# Substitutions in a minibinder against a VRR-NUC domain-containing protein

The target was a VRR-NUC domain-containing protein from Bacilli.

Target sequence: MRESQFQKKVIDYLKSKNVWHVKYWAGSQFTKEGVPDILACIDGTFHGIELKTDIGKPSKLQLFNIKKIKESGGEAYILRPRDFEEWKGEWFLE

Starting binder sequence: QSKSSSSSNKPWNYNEKKTREEIYADGVEMIGEFLDELDREGYDPERDRQRVENFLDILRDFARSDGVPDMEEDLVSIFRRQLALRQ

This is the structural model for those sequences.
């Protein structure tokens, strides 16, 4: 599954659960490097969600941002298509 | 389900044990990643000034956060030297 297809799948799911989220687009000189692809508020907690293909590797900048978000009391992680069903079960109980 | 348990959310293995040498190598790799991105986009010192300043803040925070503040100025020096080669 391409990353863009997976992104749509994740965003559609967040919409279906009425979750506040924003797609962080890093295409300008004003954006911060390595910020997760999706920022969301899930059950009162900040989530930084970095999307990858099943074989994609995160950059060191992405990993550092994940660390800093978690140190600040949020959740942050890499999400791959193979993780999607477990991720839904982890954060969204029917 | 309580949100207090961080152990239940492990879709990836973030570094658990790193030597000072590995942390330094990560910092150097961060520099390379950023510079490669600038090169791909066509680096412009005036247009990209804020991106460069934001990255410097990240690099300094990285060194302080991982407990290697003695490496901070070395990493910044590497970055500034490499950036200067690109004008």
């Amino acid at each position: 599954m391409r990353e863009s297809q997976f992104q749509k799948k994740v965003i559609d799911y967040l919409k279906s659960k009425n979750v506040w989220h924003v797609k962080y687009w890093a295409g300008s000189q004003f954006t911060k490097e390595g910020v997760p692809d999706i920022l969301a508020c899930i059950d009162g907690t900040f989530h930084g969600i970095e999307l990858k293909t099943d074989i994609g590797k995160p950059s060191k900048l992405q990993l550092f941002n994940i660390k800093k978000i978690k140190e600040s009391g949020g959740e942050a992680y890499i999400l791959r298509p193979r993780d999607f069903e477990e991720w839904k079960g982890e954060w969204f109980l029917e | 389900q309580s949100k207090s348990s961080s152990s239940s959310n492990k879709p990836w293995n973030y570094n658990e044990k790193k030597t000072r040498e590995e942390i330094y190598a990560d910092g150097v790799e961060m520099i390379g990643e950023f510079l490669d991105e600038l090169d791909r986009e066509g680096y412009d010192p005036e247009r990209d000034r804020q991106r460069v300043e934001n990255f410097l803040d990240i690099l300094r925070d990285f060194a302080r956060s991982d407990g290697v503040p003695d490496m901070e100025e070395d990493l910044v020096s590497i970055f500034r030297r490499q950036l200067a080669l690109r004008q």

Every structure and binding outcome here was computed, not measured.

## 1. K3E/I58V/S65N

K3E/I58V/S65N was predicted to impair binding relative to the starting design, which remained the current lead. The substitutions reversed a charge in binder helix 1 and altered two side chains in helix 3. Neither design could be placed reliably on the target, so contacts offered no explanation.

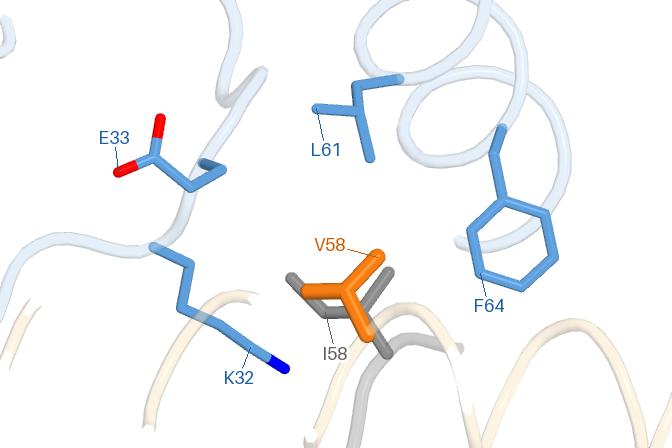
I58V near target K32, E33, L61 and F64, with the old side chain gray, the new one orange and target residues blue. Dashes in these pictures mark polar contacts in a single prediction; a bond that most other predictions lack is treated as absent in the text.

## 2. Q1V/W12M/R51Y

Predicted affinity fell with Q1V/W12M/R51Y. Two binder loop residues changed, and an aromatic ring replaced a positive charge in helix 3. The binding mode was still too uncertain to interpret.

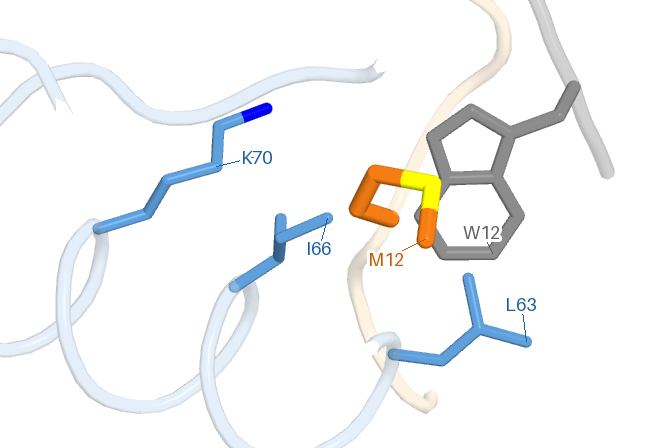
W12M near target L63, I66 and K70, with the old binder overlaid on the new pose.

## 3. E37I/R51K/I58M

E37I/R51K/I58M was predicted to improve binding and became the current lead. A well-defined complex emerged, with I37 in binder helix 2 resting against target E33. In helix 3, K51 formed a salt bridge to that glutamate and met target Q29, while M58 lay against target L61 and F64. Pairing a charge and covering a hydrophobic patch plausibly settled the binder, though no single substitution could be credited.

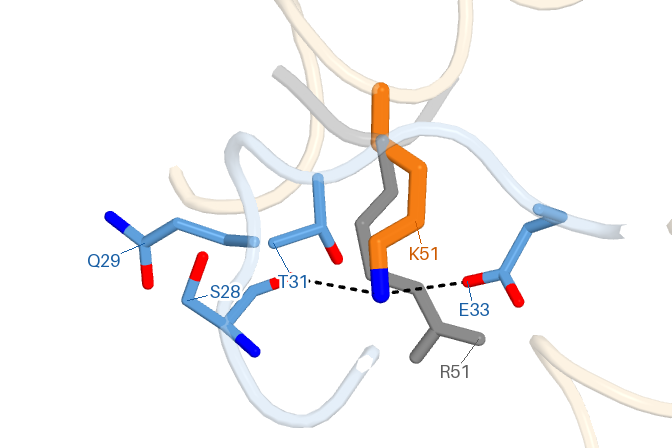
R51K beside target S28, Q29, T31 and E33.

## 4. R47E/R49E/M58I

With R47E/R49E/M58I, predicted affinity fell, and the binder lost its reliable placement. In the current lead, R47 had contacted target Q29, M58 had covered target L61 and F64, and R49 had no consistent partner. Branched isoleucine may have fitted the patch less well than flexible methionine, or the two charge reversals may have disfavored an approach near target E33.

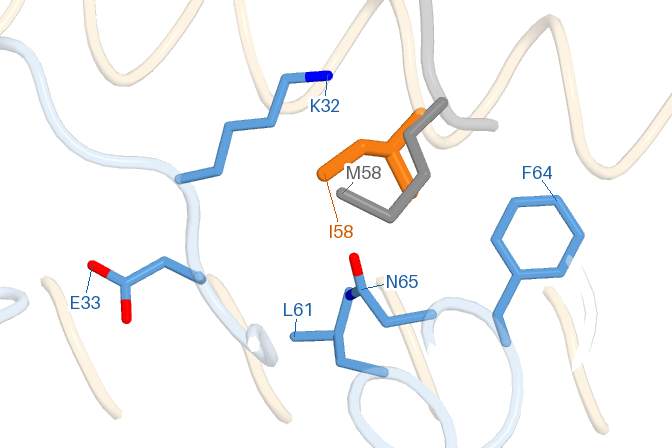
M58I with target K32, E33, L61, F64 and N65.

## 5. N13Y/D48Y/Q82E

Predicted affinity rose with N13Y/D48Y/Q82E, and all three were carried forward. Their own contacts did not explain the gain: binder positions 13, in a loop, and 82, in helix 4, had no lasting partner before or after, and Y48 in helix 3 only grazed target Q29, as D48 had. Elsewhere, binder K51 gained a hydrogen bond to target T31, while M58 lost its packing against target L61.

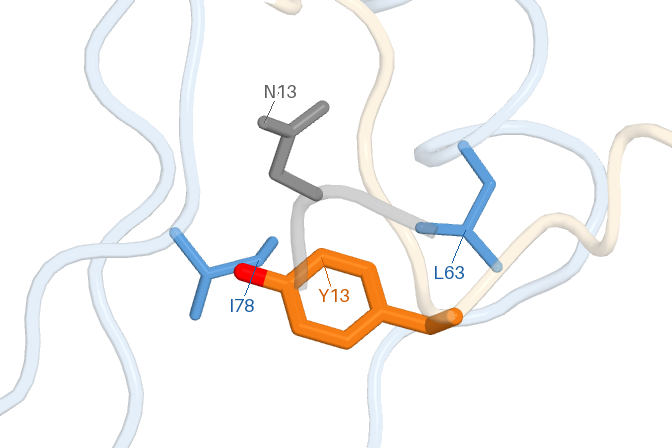
N13Y near target L63 and I78, with the old binder overlaid on the new pose.

## 6. N9W/P11M/M30V

N9W/P11M/M30V was predicted to impair binding. In the binder loop, where neither original residue had a steady partner, W9 spread across target Y77, L79, D83, E86, W87, E90 and W91, while M11 stayed free. In helix 2, V30 kept methionine's contacts with target K60 and L61 but no longer reached F64. That shorter reach may have cost more than the tryptophan added.

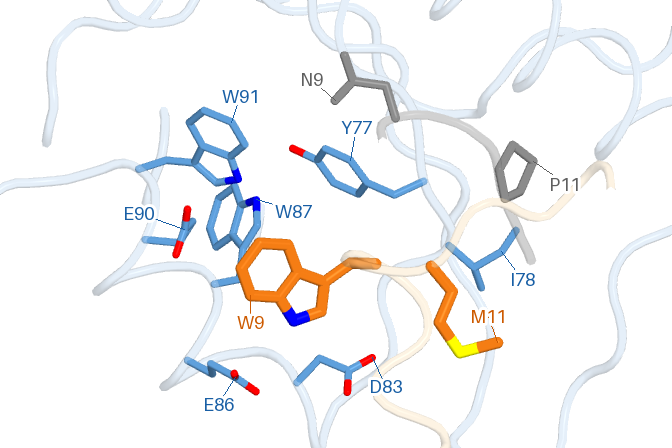
N9W/P11M near target Y77, D83, E86, W87, E90 and W91, with the old binder overlaid on the new pose.

## 7. F34M/V76I

F34M/V76I raised predicted affinity and became the current lead. M34 in binder helix 2 lay against target E33, as phenylalanine had, and position 76 in helix 4 stayed out of steady contact. Binder W12, E41 and D61 gained packing against target L63, G27 and K68, respectively, while helix 3 gave up some contacts with target Q29 and F30. The gain may have come indirectly, through repacking of the helices.

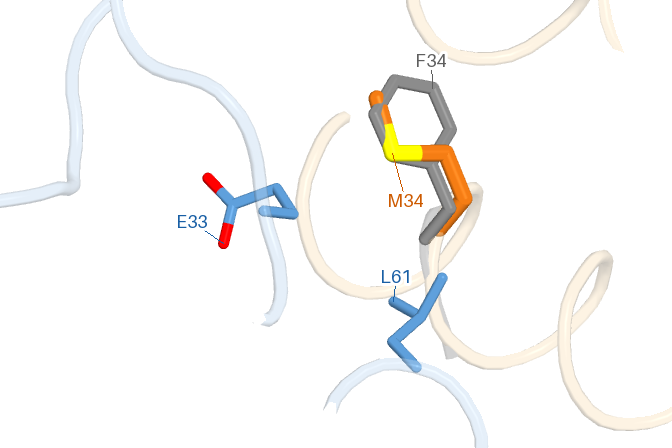
F34M beside target E33 and L61.

## 8. D26T/E33Q/Y48T

Predicted affinity fell sharply with D26T/E33Q/Y48T. In binder helix 2, T26 lost aspartate's salt bridge to target K60, whereas Q33 kept the packing against target S59, K60 and L61 and the hydrogen bonds to the latter two's backbone. T48 gave up most of tyrosine's contact with target S28 and Q29, and the binder shifted. Removing two negative charges near target K60 was a likely cause, alongside the lost ring.

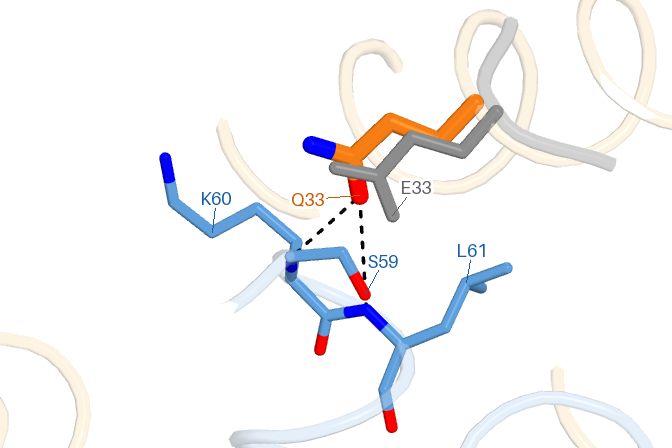
Binder E33Q with target S59, K60 and L61.

## 9. Y14F/K18D/F62D

Y14F/K18D/F62D was predicted to impair binding severely. Binder loop position 14 had no steady partner either way, and K18D removed a positive charge near target K60. In helix 3, D62 still met target F64 and added a salt bridge to target K67. These charge changes looked favorable, but replacing an aromatic ring with a carboxylate against a hydrophobic surface probably outweighed them. The binder also moved, losing the hydrogen bond from R47 to target Q29.

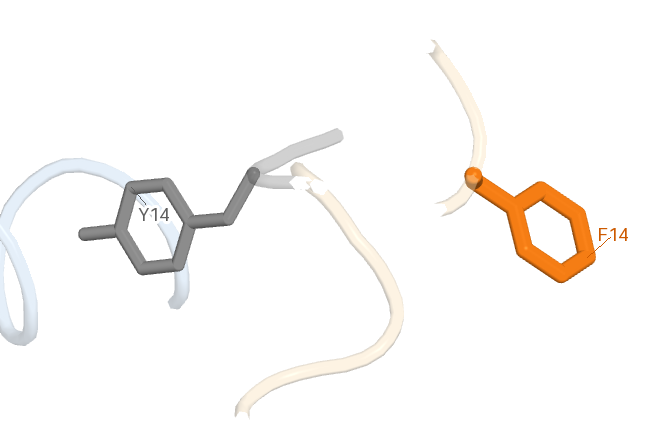
Y14F with the old binder overlaid on the new pose and no target residue near enough to draw.

## 10. R47K/Y48H/K51L

A large fall in predicted affinity followed R47K/Y48H/K51L, all in binder helix 3. K47 lost arginine's hydrogen bond to target Q29, and H48 only brushed that residue. L51 still touched target E33 but could not reproduce lysine's salt bridge or its hydrogen bonds to the backbone of target S28 and T31. In the shifted complex, new salt bridges from binder K10 to target E86 and E90 apparently could not replace this polar network.

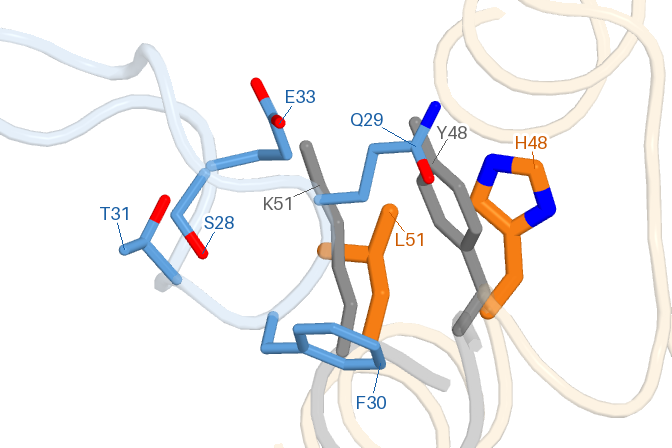
K51L/Y48H beside target S28, Q29, F30, T31 and E33.

## 11. Y14F/E41D/D61N

Y14F/E41D/D61N lowered predicted affinity. The binder shifted, and the previously unengaged position 14 just reached target K67. The shorter D41 in helix 2 escaped the like charge of target E33 but lost contact with target G27. In helix 3, N61 lost aspartate's salt bridge to target K68 and most of its contact with target F64. Either position could have accounted for the decline.

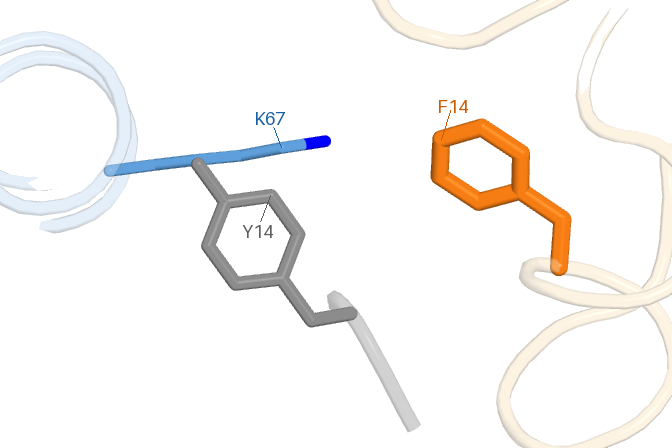
Y14F near target K67, with the old binder overlaid on the new pose.

## 12. Y13R/M30V/F62L

Predicted affinity fell steeply with Y13R/M30V/F62L, and no dependable complex remained. Binder Y13 had lacked a steady partner, but M30 and F62 had both pressed against target F64. Shrinking both may have undermined the hydrophobic center of the interface, although an effect of the added arginine could not be excluded.

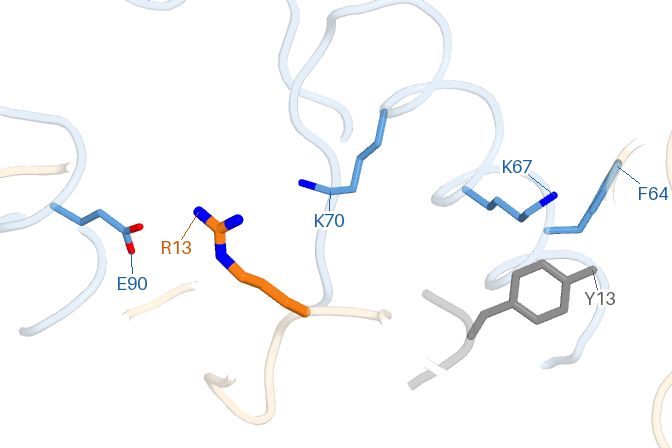
Y13R near target F64, K67, K70 and E90, with the variant overlaid on the earlier design's pose.

## 13. K18Q/K51Y/M58L

K18Q/K51Y/M58L was predicted to impair binding greatly. Binder Q18 removed a like charge near target K60, and L58 kept methionine's contacts with target L61 and F64. Y51 was the likelier cause: it lay against target T31 and E33 without lysine's salt bridge or hydrogen bonds to the backbone. The binder also shifted, separating E41 from target G27.

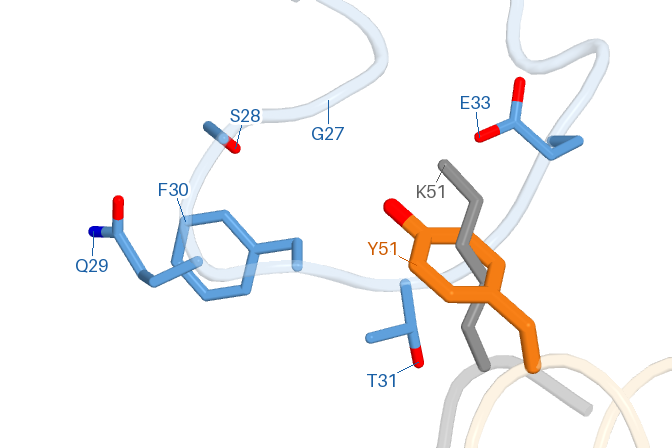
K51Y with target G27, S28, Q29, F30, T31 and E33.

## 14. P11D/E29L/E41A

With P11D/E29L/E41A, predicted affinity fell. Binder D11 skimmed target P58 and L63, where proline had made no steady contact. In helix 2, L29 still met target K60 but offered no complementary charge, and A41 lost contact with target G27. The binder moved, and R47 lost its hydrogen bond to target Q29. As in the E41D design, relieving possible repulsion from target E33 brought no net benefit.

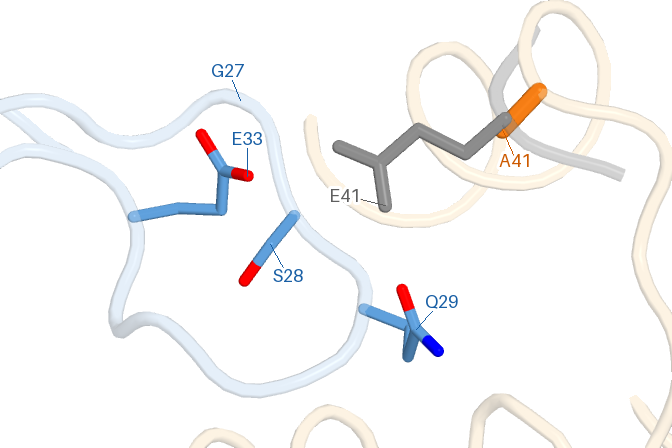
E41A near target G27, S28, Q29 and E33.

## 15. K3R/K17I/N54D

K3R/K17I/N54D was predicted to improve binding and became the current lead. The contacts did not show why. In binder helix 1, R3 lost lysine's packing against target E90 and its hydrogen bond to that backbone. Loop position 17 remained unengaged, and D54 in helix 3 made only glancing contact with target K32, like N54.

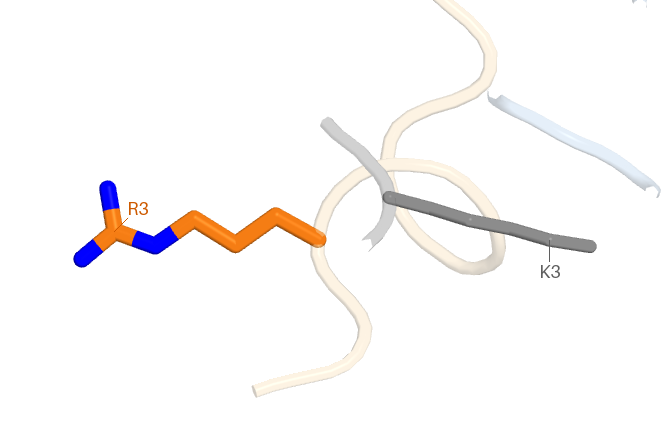
K3R with the old binder overlaid on the new pose and no target residue within drawing range.

## 16. D26E/K51R

Predicted affinity fell sharply with D26E/K51R, although both charges were preserved. Binder E26 lost aspartate's packing and salt bridge with target K60. R51 kept the salt bridge to target E33 and the hydrogen bonds to target S28 and T31, but its packing moved from target E33 to F30 and T31. The binder shifted, suggesting that one or both longer side chains disturbed the fit.

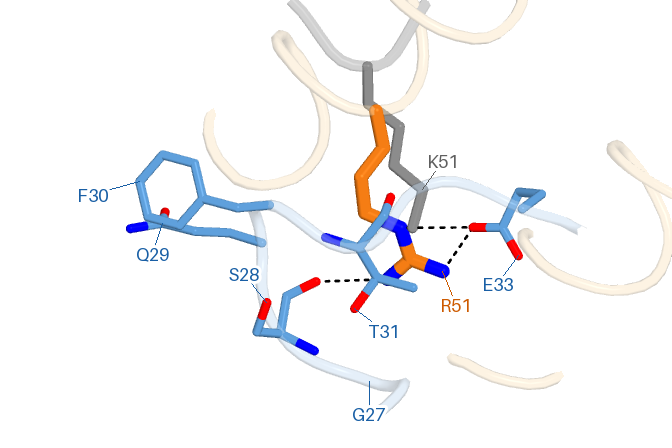
K51R beside target G27, S28, Q29, F30, T31 and E33.

## The final design and what the predictions favored

Design 15 was the best overall, with a confidently modelled interface and far higher predicted affinity than the start. It combined E37I/R51K/I58M, N13Y/D48Y/Q82E, F34M/V76I and K3R/K17I/N54D.

Final binder sequence: QSRSSSSSNKPWYYNEIKTREEIYADGVEMIGEMLDILDREGYDPERYRQKVEDFLDMLRDFARSDGVPDMEEDLISIFRRELALRQ

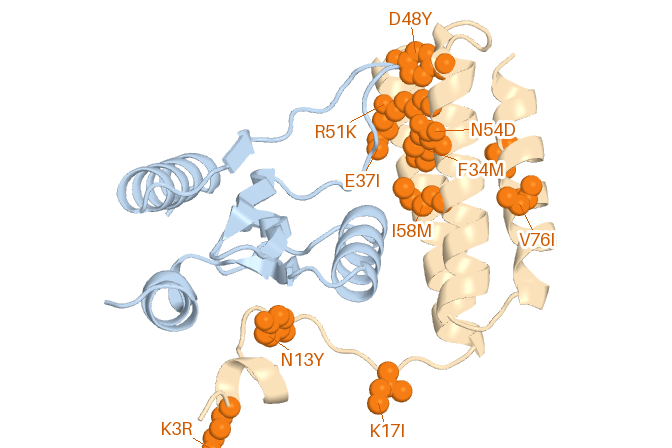
The final complex, with the target pale blue, the binder pale orange and side chains that differ from the start as orange spheres.

Because substitutions came in groups, preferences at single positions remained inferences. The predictions favored large nonpolar side chains over target L61 and F64, supplied by binder M30, F55, M58 and F62. Acidic residues bordered this patch: binder D26, E29 and E33 gathered around target K60, while D61 and D66 paired with target K68 and K67, respectively.

At the target loop from G27 to E33, the favored arrangement had binder K51 joining backbone hydrogen bonds to a salt bridge, with M34, I37, E41, R47 and Y48 packed nearby. In the final model, binder K10 to Y14 also engaged a surface including target Y77, E86 and E90, though extra contacts there had not rescued earlier designs.

The predictions argued against shortening binder positions 30, 41 or 48, losing the ring at 62, neutralizing the acids facing target lysines, or replacing K51. They favored reach as well as charge, with aspartate at 26 and lysine at 51 preferred as a pair over their longer counterparts.